Designing a nanobody against human usherin

Target, a fibronectin type-III domain of usherin: EVSPPDLWAVSATQMNVCWSPPTVQNGKITKYLVRYDNKESLAGQGLCLLVSHLQPYSQYNFSLVACTNGGCTASVSKSAWTMEALPE

Starting nanobody, with both chains numbered sequentially: QVKLQESGGGLVQPGGSLRLSCASSVPISSFKFMGWYRQAPGKQRELVAGIFSSGGTNYADSVKGRFTISRDDAKNTVFLQMNSLTTEDTAVYYCNAPLKIGDDFNPYWGQGTQVTVSS

Modelled complex:
């Protein structure tokens, strides 16, 4: 089972997504992916991803995908809001 | 209240080195993660390097092998050693740490330190 990532906004358009390796891996982790908004972003073997080009003052749901050579498992989603931006 | 203060920026020639410091007003063991971010004019902020309280580290591909993040809990300070600098490394460098309060993480930022790589 893969735990959901930790989330915090760093701006109105960027979200920091960080995680710890799963306690029970059942193999060697070959990659991590971050899923959000019907997209997947490759995080490789890293433990953080700064997700960019988001909309201000918007809620996003993120899940972590951890993979071994035996396959991939996704976490449940966790949500967070981006920051407000100056009005235009 | 949590305060982070960056230092160590400046002007350096290509190929040179700088060491940035981020001093914390509270024990850095309070943070699960501390990170260095940078922002060049006209660009979005990017994560450069991070260090977890467990000792794990994370680096942007563009700085791997050149930059090293480290921590000194006794000094309440996180460091970024920057070697083999290029003009592409010119930016304001920010220190950031999220503090967990309840179910949420509250991010704390320093004011930034300018790094300029120019011949």
């Amino acid at each position: 089972e893969v735990s959901p990532p930790d989330l915090w906004a760093v701006s109105a358009t960027q979200m920091n997504v960080c995680w710890s390796p799963p306690t029970v891996q059942n193999g060697k982790i070959t990659k991590y992916l971050v899923r959000y908004d019907n997209k997947e972003s490759l995080a490789g073997q890293g433990l953080c991803l700064l997700v960019s080009h988001l909309q201000p003052y918007s809620q996003y749901n993120f899940s972590l995908v951890a993979c071994t050579n035996g396959g991939c498992t996704a976490s449940v989603s966790k949500s967070a809001w981006t920051m407000e931006a100056l009005p235009e | 209240q949590v305060k982070l203060q960056e230092s160590g920026g400046g002007l350096v020639q290509p190929g040179g080195s700088l060491r940035l410091s981020c001093a914390s007003s509270v024990p850095i063991s309070s943070f699960k993660f501390m990170g260095w971010y940078r922002q060049a004019p006209g660009k979005q902020r990017e994560l450069v390097a991070g260090i977890f309280s467990s000792g794990g580290t994370n680096y942007a591909d563009s700085v791997k092998g050149r930059f090293t993040i480290s921590r000194d809990d006794a000094k309440n300070t996180v460091f970024l050693q920057m070697n083999s600098l290029t003009t592409e490394d010119t930016a304001v460098y920010y220190c950031n740490a999220p503090l967990k309060i309840g179910d949420d993480f509250n991010p704390y930022w320093g004011q930034g330190t300018q790094v300029t790589v120019s011949s």

All structures and binding outcomes here are computed predictions, not measurements.

Does the variant with N58H and P98V bind the target more tightly than the starting design? Prediction: yes, more tightly, and it becomes the current lead. In CDR2, histidine keeps asparagine's hydrogen bonds to the backbone of target L47 and C48. In CDR3, valine rests on target W8, as proline did. Elsewhere, binder Y37 reaches target V10 and binder Q44 bonds to target S52, while binder N96 loses its bond to W8. Neither change can be credited alone.

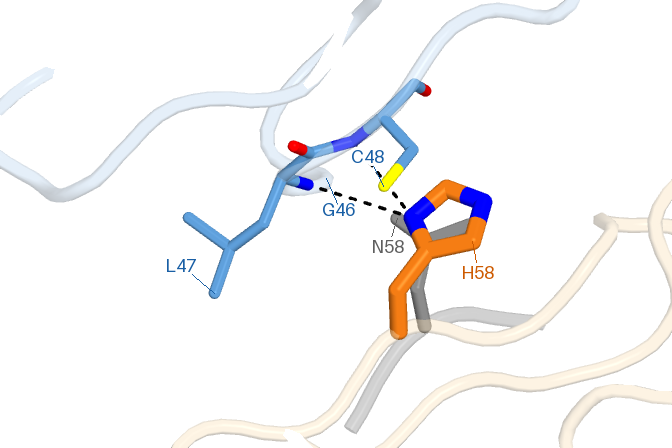
N58H beside target G46, L47 and C48, with the old side chain gray, the new one orange and the target's residues blue. Here and below, any dashes link polar atoms that lie close in one sampled model; the text counts only contacts that most of the models share.

Where does the variant with F33Y and V98K land relative to the current lead? Prediction: far below it, with no reliable bound structure. Binder F33, in CDR1, and V98 both lie against target W8. An added hydroxyl or positive charge may be hard to accommodate beside that large, mostly nonpolar ring.

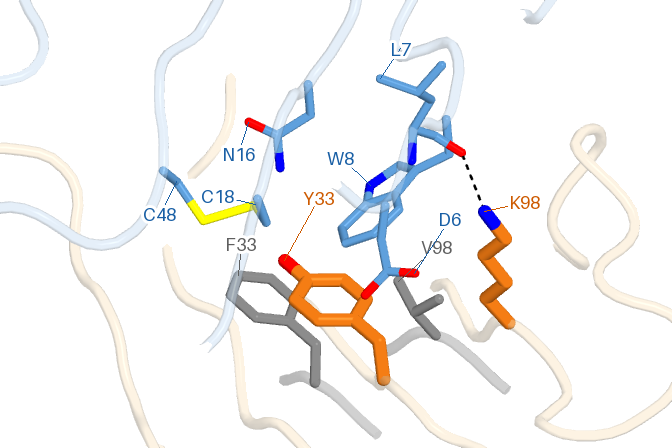
F33Y and V98K near target W8, C18 and C48.

How do I28V and V98A alter the way the binder recognises the target? Prediction: recognition worsens. Position 28, in CDR1, makes no lasting contact either way. Alanine still touches target W8, but binder P107 no longer does, so the smaller side chain may leave the tryptophan less well covered.

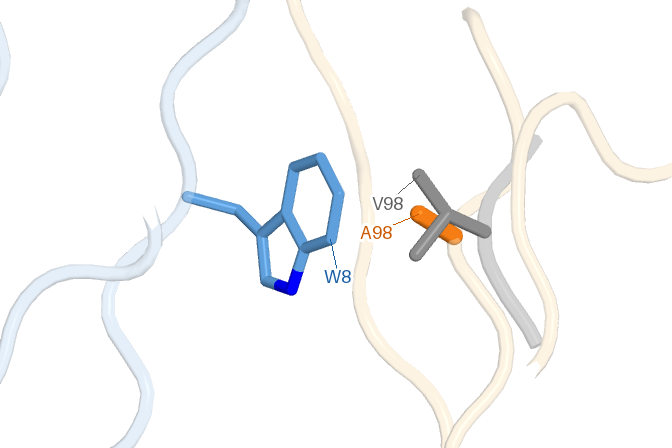
V98A beside target W8.

Would G56A with H58Y be a gain or a loss for binding? Prediction: a loss. Position 56, in CDR2, only grazes target L47 before and after. Tyrosine lies against target G46, L47 and C48 but lacks histidine's backbone hydrogen bonds, which suggests that packing alone is a poor substitute here.

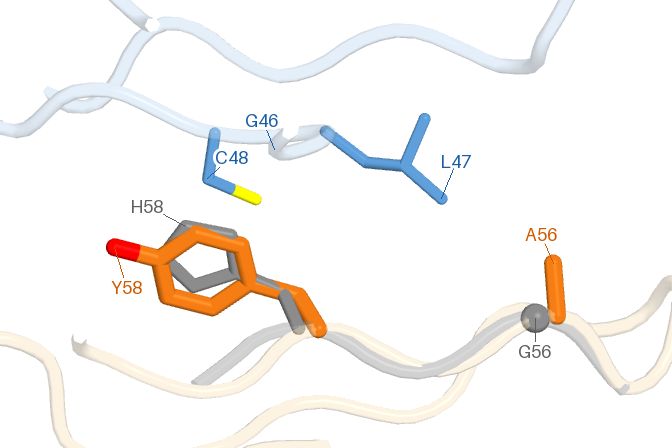
H58Y and G56A beside target G46, L47 and C48.

Do F52I and F105Y hurt or help binding? Prediction: neither, so the current lead stays. In CDR2, isoleucine keeps target L47 but trades C18 and C48 for S20, while binder F33 picks up C18. In CDR3, tyrosine preserves the packing on target D6 and W8 and adds a hydrogen bond to D6. The changes may each matter little, or may cancel.

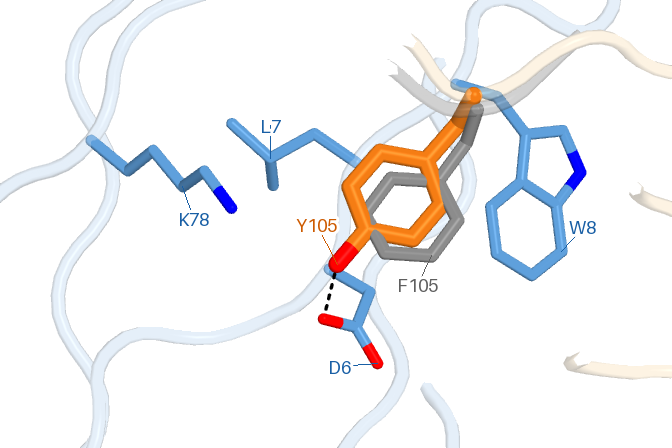
F105Y near target D6, W8 and K78.

Does the variant with F52I, T57M and N106Y bind more tightly than the current lead? Prediction: yes, and all three changes carry forward. Isoleucine again meets target S20, this time letting go of L47 as well as C18 and C48, and binder F33 again takes up C18. Position 57, in CDR2, still only brushes target L47, and position 106, in CDR3, has no stable contact. The contacts leave the gain unexplained.

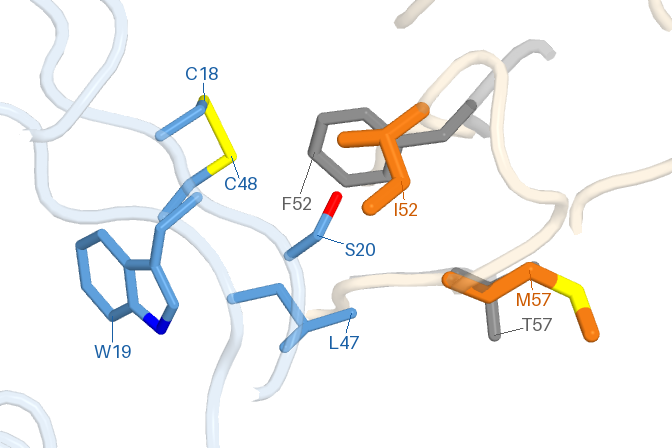
F52I and T57M near target C18, S20, L47 and C48.

Where does the variant with F33P and F105L land relative to the current lead? Prediction: far below it, without a dependable binding position. Binder F33 spans target W8, C18 and C48, and F105 covers target D6 and W8. Proline offers much less surface and constrains the backbone, making it a plausible culprit, though leucine may contribute.

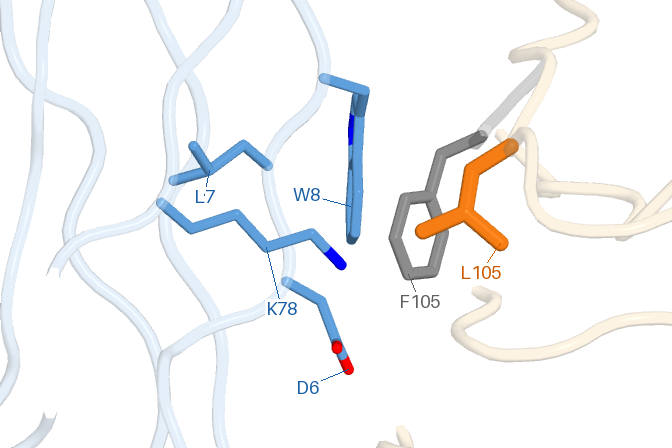
F105L near target D6, W8 and K78, with the variant overlaid on the earlier design's pose.

How do S54L and G56R, both in CDR2, alter recognition? Prediction: recognition worsens. Leucine loses serine's faint touch on target S20, while arginine reaches target P21 and L47. Binder I52 shifts from target S20 to L47 and C48, as binder F33 loses C48 and P107 loses target W8. The added bulk may disturb the fit around it.

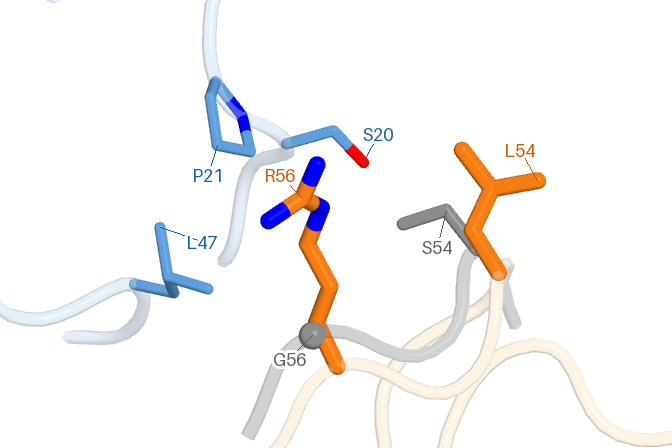
G56R and S54L near target S20, P21 and L47.

Would G56W with H58F be a gain or a loss? Prediction: a large loss. Tryptophan packs against target G46 and L47, where glycine hardly made contact. Phenylalanine stays on target C48 but has no side-chain group to replace histidine's hydrogen bonds. Binder F33 also loses target C18 and C48, so the larger rings seem to cost contacts nearby.

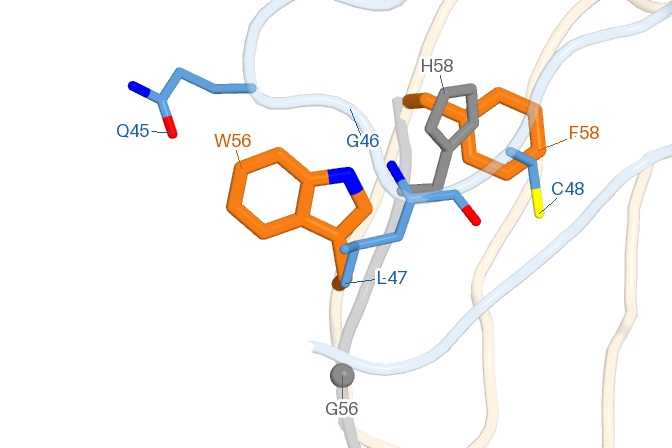
H58F and G56W beside target G46, L47 and C48.

Do K32H, M57R and P107M hurt or help binding? Prediction: they hurt greatly. In CDR1, lysine's salt bridge to target D6 gives way to a histidine hydrogen bond and contact with target W8. Arginine at 57 remains peripheral, while methionine in CDR3 extends from target W8 to A9 and V10. Histidine is usually uncharged, so the lost charge pairing may outweigh the wider packing.

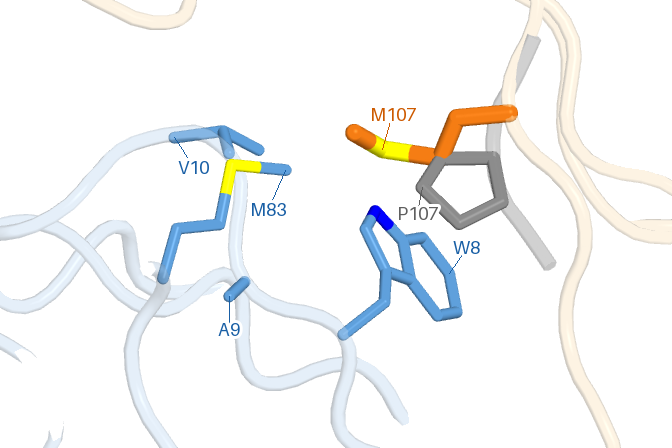
P107M beside target W8, A9 and V10.

Does the variant with F33L and F105I bind more tightly than the current lead? Prediction: no, far less tightly. Leucine holds target W8 and C18 but misses C48, and isoleucine stays on target D6 and W8. Binder K100 gains a salt bridge to D6, without rescuing the variant. Phenylalanine's broad face at 33 may be hard to replace, though that change is not isolated.

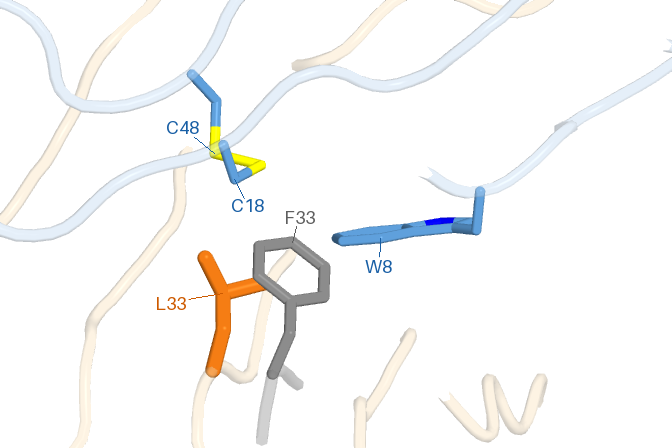
F33L beside target W8, C18 and C48.

Where does the variant with N96L and F105S land relative to the current lead? Prediction: above it, and both changes are kept. In CDR3, leucine packs on target W8, which asparagine only skimmed, while serine retreats to light contact with target D6, L7 and W8. Binder Y37, in the framework, now hydrogen-bonds to W8 and packs on target N16, giving up V10 and L50. A better fit around the tryptophan may explain the gain, and a ring at 105 appears dispensable alongside L96.

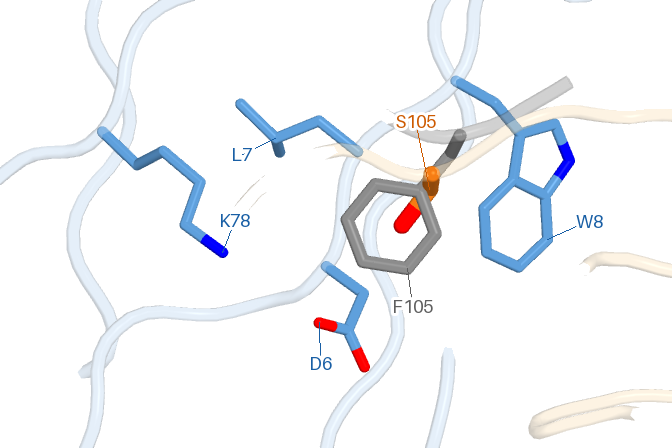
F105S near target D6, L7 and W8.

How do F33V and H58N alter recognition? Prediction: recognition worsens sharply. Valine keeps target W8 but falls short of C18 and C48. Asparagine bonds to the backbone of target L47 but not C48, and binder Y37 loses its bond to W8. Since asparagine made both backbone bonds in the starting design, the smaller residue at 33 may be loosening the wider interface.

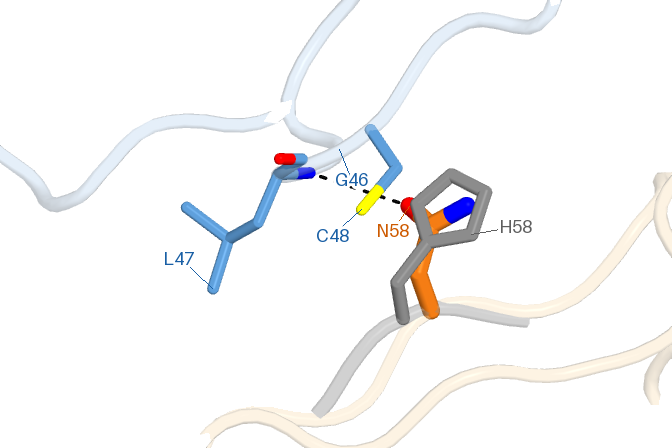
H58N beside target G46, L47 and C48.

Would H58R with D103N be a gain or a loss? Prediction: a large loss, with no convincing model of the complex. Long, charged arginine may be unable to reproduce histidine's close fit to the backbone of target L47 and C48. Binder D103, in CDR3, has a backbone hydrogen bond with target K78, and asparagine removes a negative charge near that lysine. Either change could be responsible.

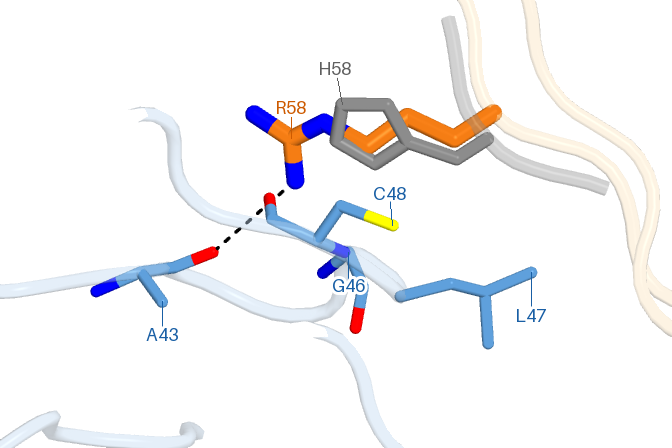
H58R near target G46, L47 and C48.

Do L96F, K100L and D103S hurt or help binding? Prediction: they hurt badly. None of the new CDR3 residues holds a steady contact. Position 96 loses target W8, position 100 its salt bridge to target D6, and position 103 its bond with target K78. Taking away K100's positive charge near K78 could ease repulsion, but any benefit is apparently swamped as these contacts disappear.

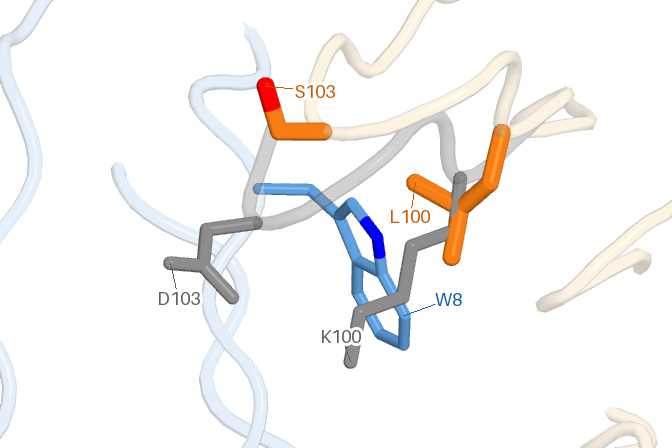
K100L and D103S with target W8, the old binder overlaid on the new pose.

Does the variant with G56S, D103Q and P107Y bind more tightly than the current lead? Prediction: no, far less tightly, and its placement on the target is uncertain. Binder G56 sits at the edge of target L47, D103 bonds with target K78 and P107 rests on target W8. Replacing a flexible glycine, a charge and a rigid proline could reshape both loops, but no single cause can be identified.

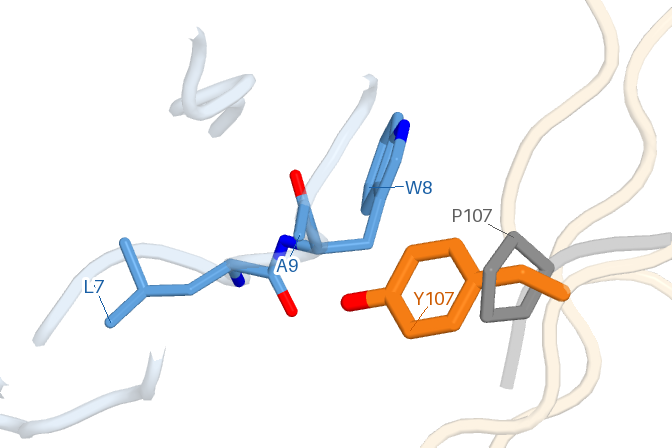
P107Y near target L7, W8 and A9, with the variant overlaid on the earlier design's pose.

Where does the variant with K32Y and I52A land relative to the current lead? Prediction: far below it, with no trustworthy bound arrangement. Tyrosine cannot supply lysine's salt bridge to target D6, and alanine is probably too short to replace isoleucine against target S20 and L47.

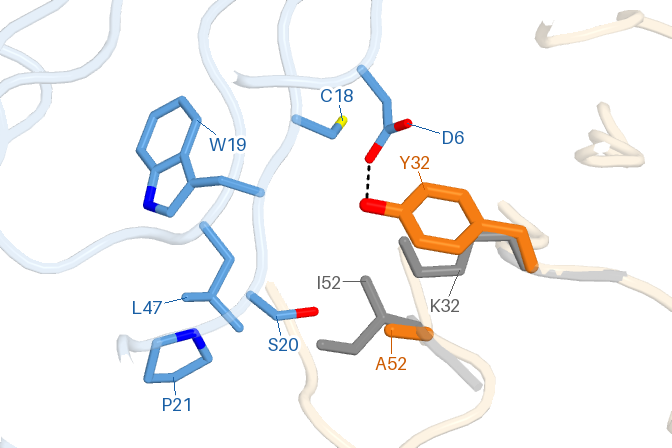
K32Y and I52A near target D6, S20 and L47.

The best design overall carries F52I, T57M, N58H, N96L, P98V, F105S and N106Y. It is predicted to bind far better than the starting design, and its modelled interface is confident.

Final sequence: QVKLQESGGGLVQPGGSLRLSCASSVPISSFKFMGWYRQAPGKQRELVAGIISSGGMHYADSVKGRFTISRDDAKNTVFLQMNSLTTEDTAVYYCLAVLKIGDDSYPYWGQGTQVTVSS

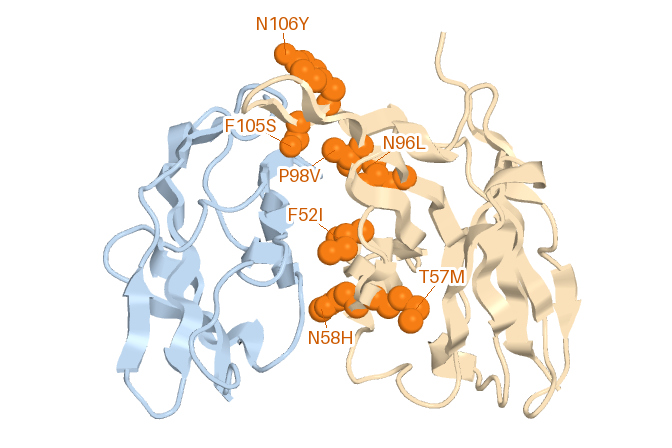
The final complex, with the target pale blue, the binder pale orange and the side chains that differ from the start as orange spheres.

The predictions favor a binder that surrounds target W8 with nonpolar side chains, here F33, L96, V98 and P107, and offers it a hydrogen bond from Y37. Phenylalanine at 33 also reaches target C18 and C48. At the neighbouring target loop, they favor histidine at binder position 58 for backbone bonds to L47 and C48, with isoleucine at 52 against target S20 and L47.

They also favor lysines at binder positions 32 and 100 to pair with target D6, and keeping D103 by target K78. Binder framework residues Q44, R45, L47 and W109, never varied, extend the interface across target V10, T13, Q14 and L50.

Avoid replacing binder F33, G56 or H58, or removing the charges at 32, 100 and 103. Every variant that does so is predicted to bind less well, although each carries more than one change, so these are recurring patterns rather than isolated effects.